# Substitutions in a minibinder against tetrahydromethanopterin S-methyltransferase

The target is tetrahydromethanopterin S-methyltransferase from Methanosarcinaceae.

Target sequence: MGWPVISGDYIVGDPKSPVAVVTLASDYQSLNLKNYAICGTCFTENFGIEKVIVNVLSNPRISCLVVCGQESDHFAGQSLLALAENGVSAFGGSKRIIGSEGVIPYLDDIPATAISRFLREIEVIDLVGTTDPAVIQQAIDSCSRKERGEAPELSMPEINEHSWKKYEPEVKKNIMSKIKKG

Starting minibinder: MTEEEKEYRKWAKHEKEDLKKLYKKGKKELFEFHKNYLKEMAEKFGLSEIAKEVLEELKKELN

Structure prediction before any mutation:
């Protein structure tokens, strides 16, 4: 139903699951994971992380992000963990991830309010370097049990999938506006 | 001090700390990239003199 809002290298599982999974540089298809809302790669400490934030925040059911798999050459995993721990330093539209060891660790293409909302609403689970499917699955299942409170149903977008893809740039603008309200 | 100048100084402090790490690791190309980025951000907002101060502080701290 118009989610996820940004295209990328991922697979949708159960959109009502409270768990998102990032496998960094590892192939998520070979891991055969279950019970997640979205599972995908993240190679970069800038654009990759921005896509994760937007797609996670645009689904109000998601409250947990499991970060696992082989670290990327750009330290996207380390950067996600640093973001969760330290936030960003902002000036003039630049939003630098504090403590990131990435090459270009700036989240300049999303608003600071989206970042603040991500930090407030999403628990980030550190399994960076972990490729064992059983361990990752156990983390997914643990997050699911912890977050099974009375979460709202997935909000129906005003725009169906066909309409969304036709007007994607303008729809992205509207979604970013909703995230800013957060 | 203006609010814009205060915000630049806070931001630049983190850039300076990363520049020290890059220097220590011998990452010359990344060091120059981030040093130039710090200067360009200042120039964009008319704060080039503040960037000079921060870079002089960095120079002293690297000695």
């Amino acid at each position: 139903m118009g989610w996820p809002v940004i295209s990328g290298d991922y697979i949708v599982g159960d959109p009502k699951s409270p768990v998102a999974v990032v496998t960094l540089a590892s192939d998520y298809q070979s891991l055969n994971l279950k019970n997640y809302a979205i599972c995908g790669t993240c190679f970069t400490e800038n654009f990759g992380i921005e896509k994760v934030i937007v797609n996670v925040l645009s689904n109000p059911r998601i409250s947990c992000l499991v970060v696992c798999g082989q670290e990327s050459d750009h330290f996207a995993g380390q950067s996600l963990l640093a973001l969760a721990e330290n936030g960003v330093s902002a000036f003039g539209g630049s939003k630098r991830i504090i403590g990131s060891e990435g090459v270009i660790p700036y989240l300049d293409d999303i608003p600071a309010t989206a970042i603040s909302r991500f930090l407030r609403e999403i628990e980030v689970i550190d399994l960076v370097g972990t490729t064992d499917p059983a361990v990752i699955q156990q983390a997914i299942d643990s997050c699911s049990r912890k977050e099974r409170g009375e979460a709202p149903e997935l909000s129906m977008p005003e725009i169906n999938e066909h309409s969304w893809k036709k007007y994607e740039p303008e729809v992205k603008k509207n979604i970013m506006s909703k995230i800013k309200k957060g | 001090m203006t609010e814009e100048e205060k915000e630049y100084r806070k931001w630049a402090k983190h850039e300076k700390e990363d520049l020290k790490k890059l220097y220590k690791k011998g990452k010359k190309e990344l060091f120059e990239f981030h040093k130039n980025y710090l200067k360009e951000m200042a120039e964009k907002f008319g704060l080039s003199e503040i960037a000079k101060e921060v870079l002089e502080e960095l120079k002293k701290e690297l000695n």

All structures and binding effects here are computed estimates, and confirming them would take experiments.

## Around the target's Phe91 and Arg96

The first mutant is W11L+Y37S. On binder helix 1, Trp11 lies against the target's Ser89, Phe91 and Ser94; on helix 2, Tyr37 rests on target Tyr106. Both hydrogen-bond to Ser94. Engineered into the starting design, the pair is predicted to loosen binding. No reliable pose emerges, plausibly because two broad rings and their hydrogen bonds disappear together. The starting design remains the incumbent, the best so far, on which each mutant is built.

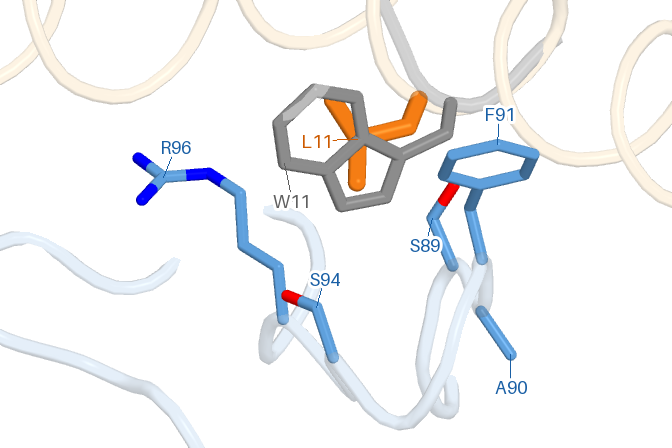
W11L near target Ser89, Phe91 and Ser94, with the old side chain gray, the new one orange and target residues blue. Only one of the repeated predictions is pictured each time, with dashes for its possible hydrogen bonds; the text follows the consensus of the predictions, so the two can differ.

E7A+K10Y alters helix 1, where Glu7 leans on target Phe91 and Lys10 grazes target Ser89. The modeled complex suggests that binding hardly changes, so the incumbent stays. Ala7 still meets Phe91, Tyr10 settles against Ser89, and binder Leu30 and Phe33 pick up contacts near the target's C-terminus. Extra contacts need not bring a net gain.

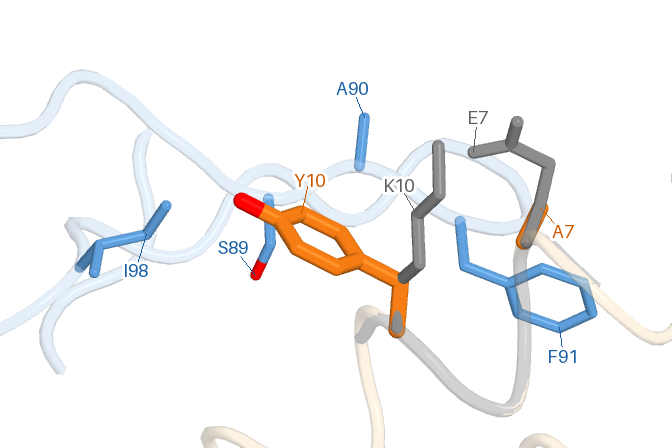
E7A+K10Y beside target Ser89, Ala90, Phe91 and Ile98.

Y8R+D18I replaces Tyr8, which sits against target Phe91, and Asp18, which forms a salt bridge with target Arg96. Computationally, this mutant binds less well than the incumbent and is dropped. Its placement becomes uncertain. Isoleucine cannot pair with arginine's charge, and Arg8 gives up ring-on-ring packing, so either could be responsible.

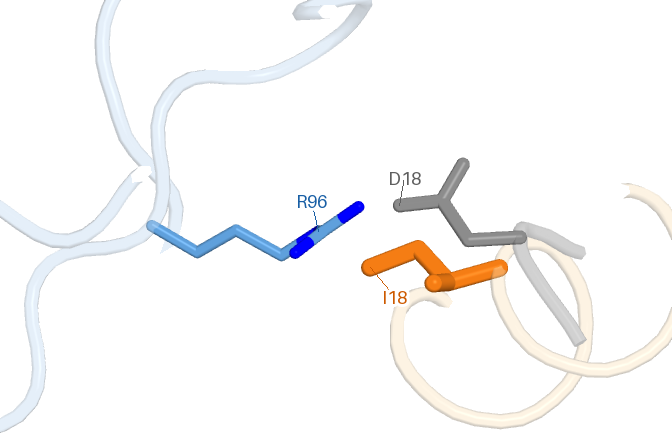
D18I beside target Arg96.

L30A+F45Y changes helix 2, where Leu30 contacts target Val103 and Phe45 covers target Phe91 and Gly92. With this pair, predicted binding gets better, and the mutant becomes the incumbent. Ala30 only skims the target's Glu101–Val103 stretch, Tyr45 keeps Phe91, and the binder shifts. Its Trp11 and Glu15 now hydrogen-bond to target Ser89, and its Lys27 reaches target Glu101. In exchange, binder Glu4 eases off Phe91, Glu15 loses its hydrogen bond to Tyr106, and His34 loses one to the Val103 backbone. The new seating may explain the gain, though neither substitution can be credited alone.

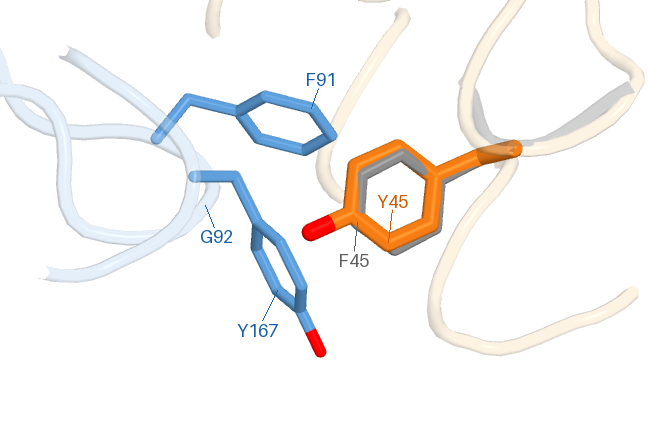
F45Y with target Phe91, Gly92 and Tyr167.

In E7R+H14V, the outgoing Glu7 touches target Phe91, while His14 brushes target Ser89, Arg96 and Ile98. Introduced into the incumbent, the pair tightens predicted binding, and both substitutions are carried forward. Arg7 still lies on Phe91, and Val14 makes only glancing contact with Ser89. With so little changed, the contacts offer no clear explanation.

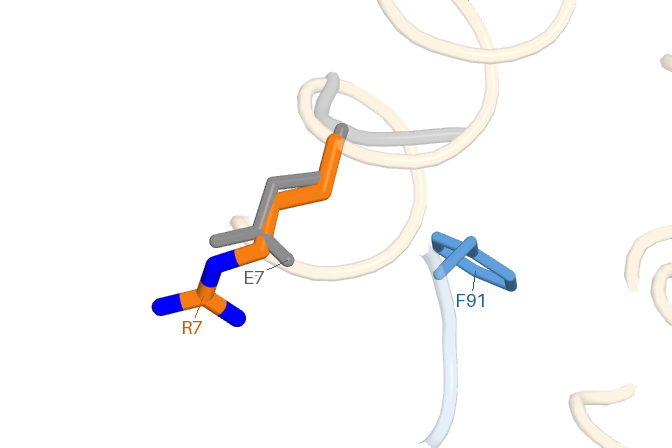
E7R beside target Phe91.

## The margins of the interface

K44Y changes a helix 2 lysine that has no lasting contact with the target. The model suggests that it loosens binding sharply, and it is discarded. No dependable complex is found. Lost contacts cannot explain this, although a bulky ring might disturb neighboring binder residues.

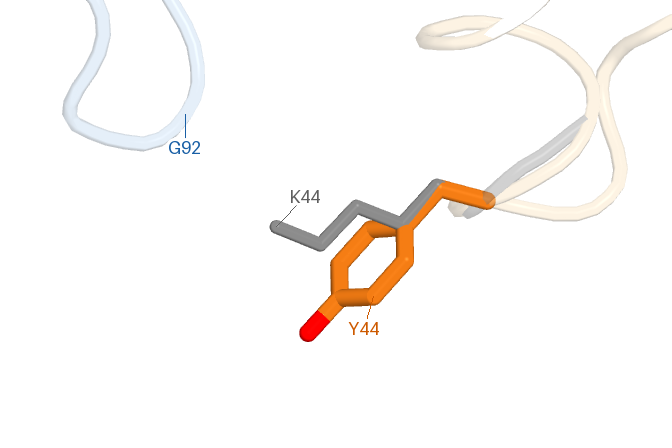
K44Y near target Gly92.

K44E gives the same noncontacting lysine the opposite charge. Computationally, this mutant binds comparably to the incumbent, which keeps its place. Glu44 also stays clear of the target, and binder Met41 slips off target Gly92. Since either charge is tolerated, tyrosine's penalty probably has more to do with its ring than with removing a positive charge.

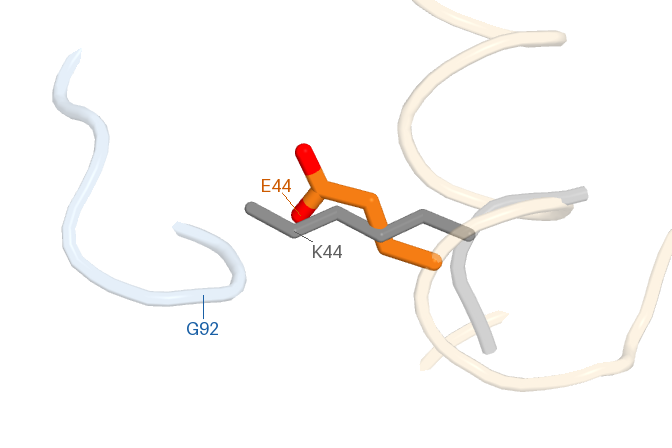
K44E near target Gly92.

E4H+R7V alters two helix 1 residues facing target Phe91, Glu4 faintly and Arg7 more closely. Here, predicted binding gets much worse, and the incumbent stands. His4 and Val7 reproduce essentially the same contacts, leaving the loss unexplained by the interface. Valine's branched side chain may weaken this part of the helix, but the pair is not separated.

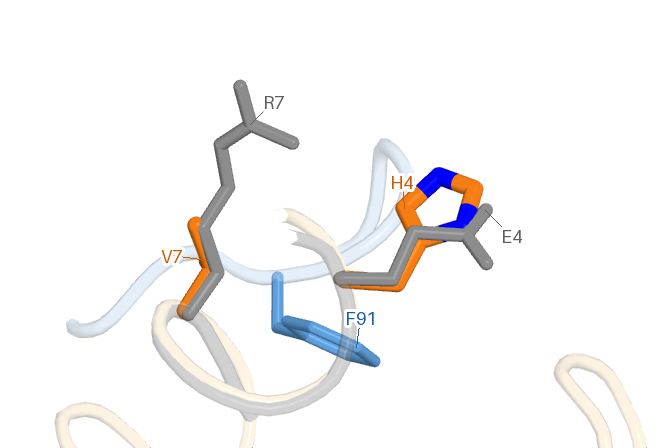
E4H+R7V beside target Phe91.

L22V+A30G trims two binder residues that lightly touch a target loop: Leu22 at Ser100 and Glu101, and Ala30 from Glu101 to Val103. Built into the incumbent, the pair is expected to loosen binding greatly and is set aside. The binder has no well-defined placement. Valine and glycine both favor helices less than the residues they replace, so the cost may lie in the binder's own fold.

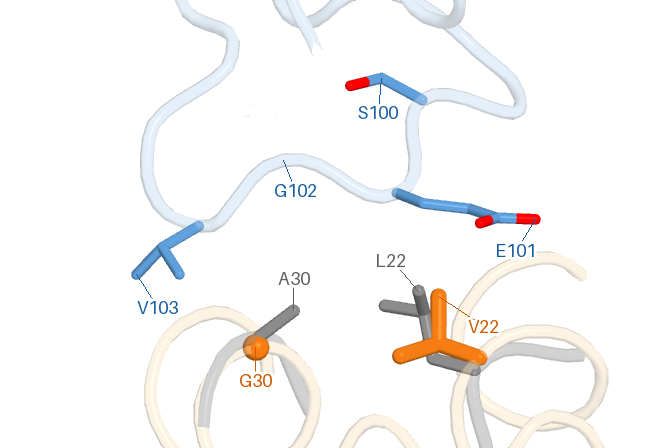
L22V+A30G along target Ser100, Glu101, Gly102 and Val103.

## Polar contacts with Ser89, Arg96 and Glu101

E15D+A30T changes Glu15, which hydrogen-bonds to target Ser89 and forms a salt bridge with target Arg96, along with the lightly engaged Ala30. Modeling suggests far weaker binding than the incumbent's, so neither is kept. There is no trustworthy pose to inspect. Aspartate has less reach than glutamate, and threonine is a poorer helix former than alanine; either might matter.

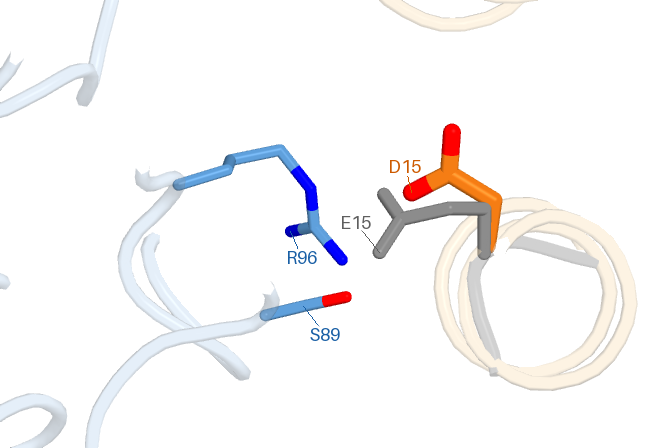
E15D beside target Ser89 and Arg96.

E15D alone shortens the side chain linking target Ser89 and Arg96 while leaving binder Ala30 intact. Computationally, this mutant binds much less well than the incumbent and is rejected. Again no pose is convincing, so E15D is enough to account for the previous loss, and threonine's effect remains unknown. Charge is apparently insufficient: the carboxylate probably needs glutamate's extra methylene to reach both partners.

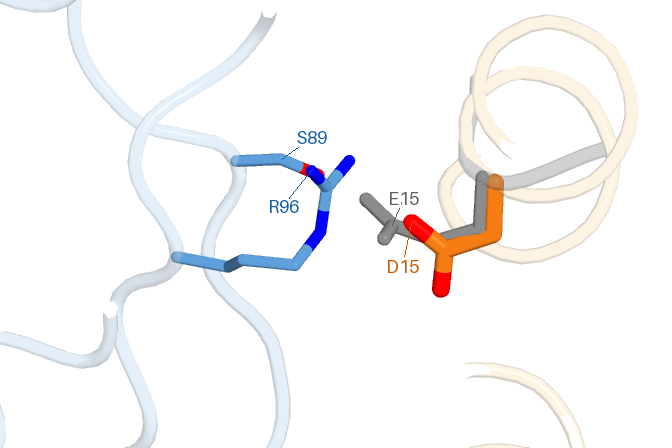
The single substitution E15D with target Ser89 and Arg96.

K27E sits in the loop between the binder's helices, where Lys27 lies against target Glu101 and forms a salt bridge with it. For this substitution, predicted binding gets far worse, and lysine stays. The complex cannot be placed with confidence. The likely cause is that an attractive pair becomes two repelling carboxylates. Compare binder position 44, where the same reversal has no partner to repel.

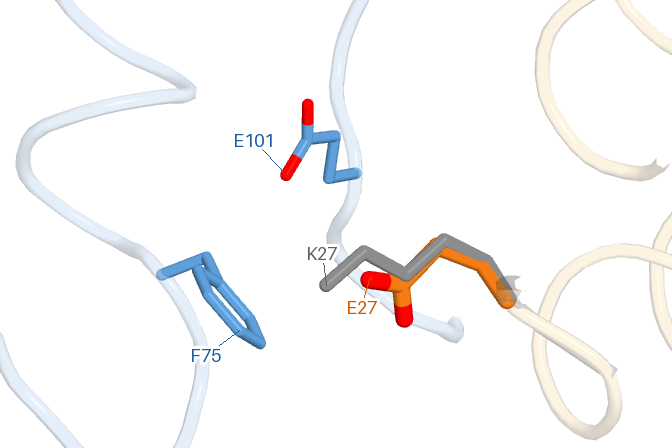
K27E near target Phe75 and Glu101.

W11Y+D18Y puts two tyrosines on helix 1. Trp11 spans target Ser89, Ala90 and Phe91 and hydrogen-bonds to Ser89; Asp18 pairs with target Arg96 and hydrogen-bonds to the Gly99 backbone. Engineered into the incumbent, these substitutions severely loosen predicted binding and are abandoned. No credible pose results. Tyr11 may fail to match tryptophan's breadth and hydrogen-bond geometry, while Tyr18 puts a large neutral ring where a compact acid fits.

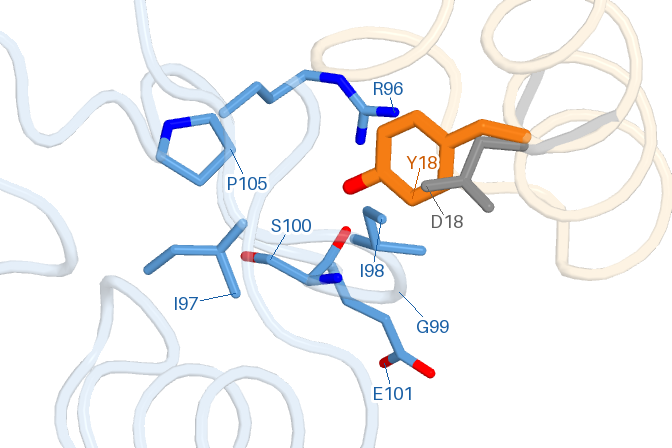
D18Y beside target Arg96, Ile98, Gly99 and Ser100.

W11Y+Y37S again removes Trp11 from target Ser89–Phe91, this time with Tyr37, which hydrogen-bonds to target Ser94 and contacts Tyr106. The modeled complex suggests a steep loss of binding, leaving the incumbent unchanged. The binder docks differently: Tyr11 meets target Glu45, Asn46, His74 and Ile104, hydrogen-bonding to Asn46, and Ser37 touches target Phe47. The relocation suggests that one or both original rings help hold the binder at its site.

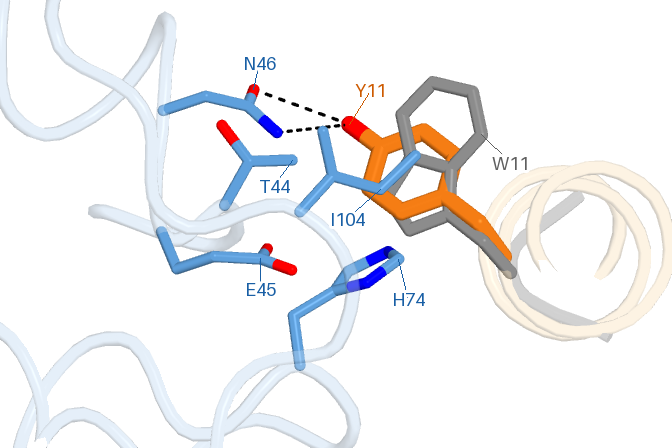
W11Y among target Glu45, Asn46, His74 and Ile104.

D18Y+K25L replaces two charged helix 1 residues: Asp18, which engages target Arg96 and Gly99, and Lys25, which forms a salt bridge with target Glu101. In the calculation, this mutant compares very unfavorably with the incumbent and is not retained. Its pose is unresolved, and neither new side chain can form a salt bridge. Every mutant lacking Asp18 has fared worse, though each also carries another substitution.

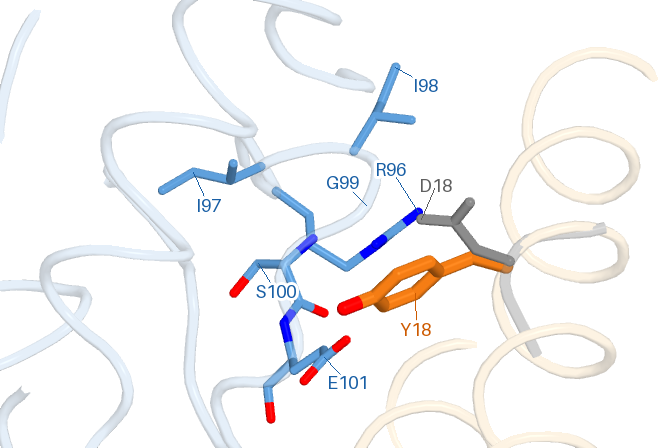
D18Y with the target segment from Arg96 to Glu101.

## Facing Tyr106, Phe91 and Arg96

F33Y+H34A changes neighbors on helix 2. Phe33 nestles against target Val103, Ile104 and Tyr106, while His34 contacts target Arg96 and hydrogen-bonds to Tyr106. With these substitutions, predicted binding improves, making this the new incumbent. Tyr33 keeps the same three partners, and Ala34 only brushes Arg96 and Tyr106. The histidine's hydrogen bond is thus dispensable in this combination. Alanine may relieve crowding or steady the helix, though tyrosine could equally contribute.

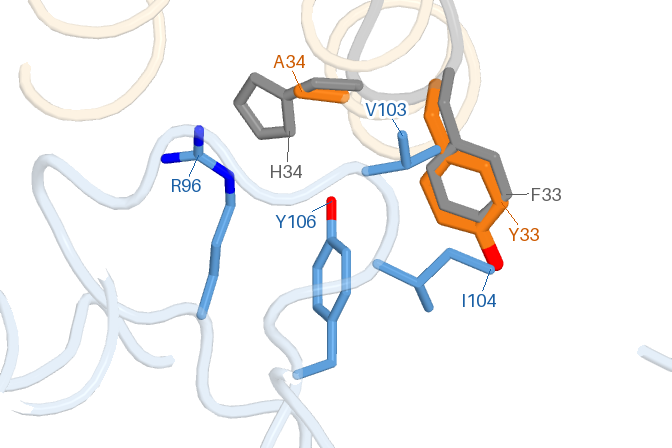
F33Y+H34A with target Arg96, Val103, Ile104 and Tyr106.

R7E returns the arginine lying on target Phe91 to the original glutamate. Engineered into the incumbent, it is predicted to tighten binding and is adopted. Glu7 contacts the same ring, so packing does not explain the gain. The result hints that the earlier benefit of E7R+H14V came from Val14, although the rest of the binder has changed since then.

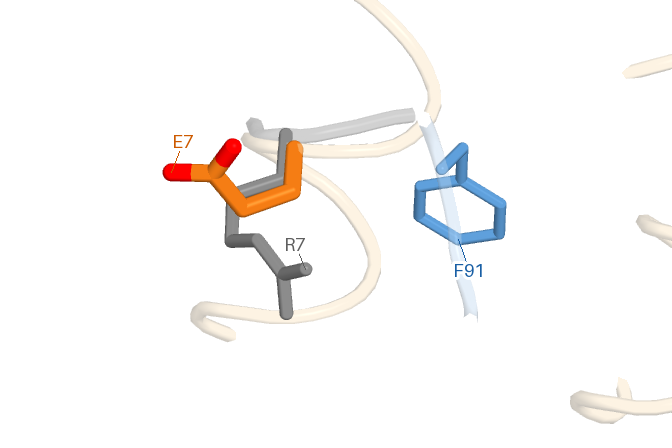
R7E beside target Phe91.

E15K reverses the charge of Glu15, the binder's link to target Ser89 and Arg96. The model suggests that binding loosens dramatically, and the incumbent holds. No reliable arrangement is found, probably because lysine repels the arginine that glutamate attracts. Together with E15D, this implies that position 15 needs both a negative charge and sufficient length.

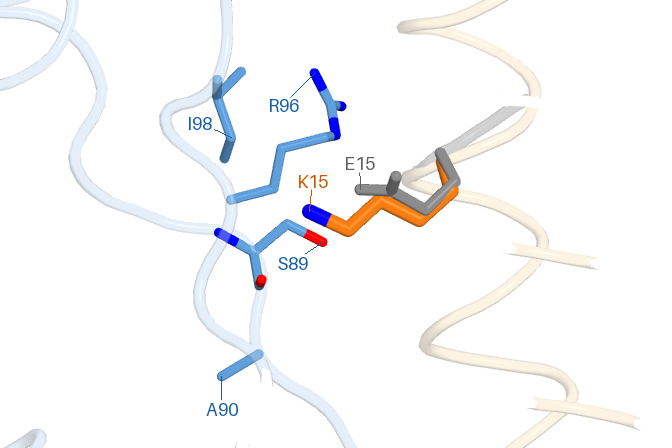
E15K near target Ser89, Ala90, Arg96 and Ile98.

## The whole interface

The best design carries H14V+L30A+F33Y+H34A+F45Y. It is predicted to bind far better than the starting minibinder, with a confidently modeled interface.

Final sequence: MTEEEKEYRKWAKVEKEDLKKLYKKGKKEAFEYAKNYLKEMAEKYGLSEIAKEVLEELKKELN

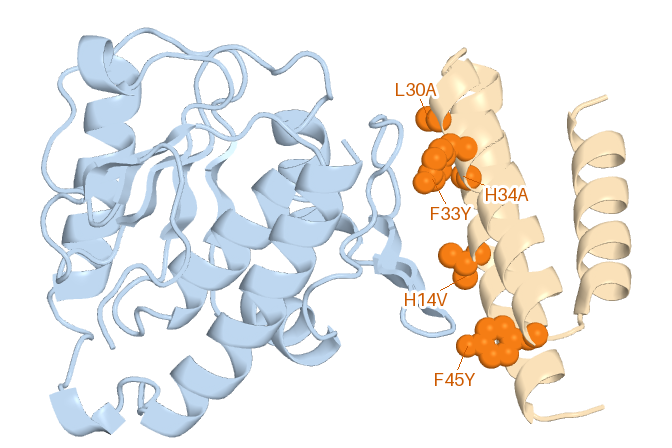
The final complex, with the target pale blue, the binder pale orange and side chains that differ from the start as orange spheres.

The predictions favor aromatic packing on two target patches. Around Phe91, the binder supplies Tyr8, Trp11 and Tyr45, supported by Glu7 and Met41, with Trp11 also hydrogen-bonding to Ser89. At Tyr106, it supplies Tyr33, which also covers Val103 and Ile104, and Tyr37, which hydrogen-bonds to Ser94 and Asp108.

They also favor complementary charges. Target Arg96 takes two binder acids: a full-length Glu15 that also reaches Ser89, and Asp18, which also bonds to the Gly99 backbone. Target Glu101 takes binder Lys25 and Lys27. The evidence is firmest for positions 15 and 27, which were changed singly. At the edges, the favored designs carry smaller side chains, Val14, Ala30 and Ala34, each introduced as part of a pair.

The computed results argue against shortening Glu15, reversing the charge at binder position 15 or 27, or placing tyrosine at 44. Less directly, they discourage replacing Tyr8, Trp11, Asp18 or Tyr37, and putting poor helix formers at 7, 22 or 30, even where the target is only lightly engaged.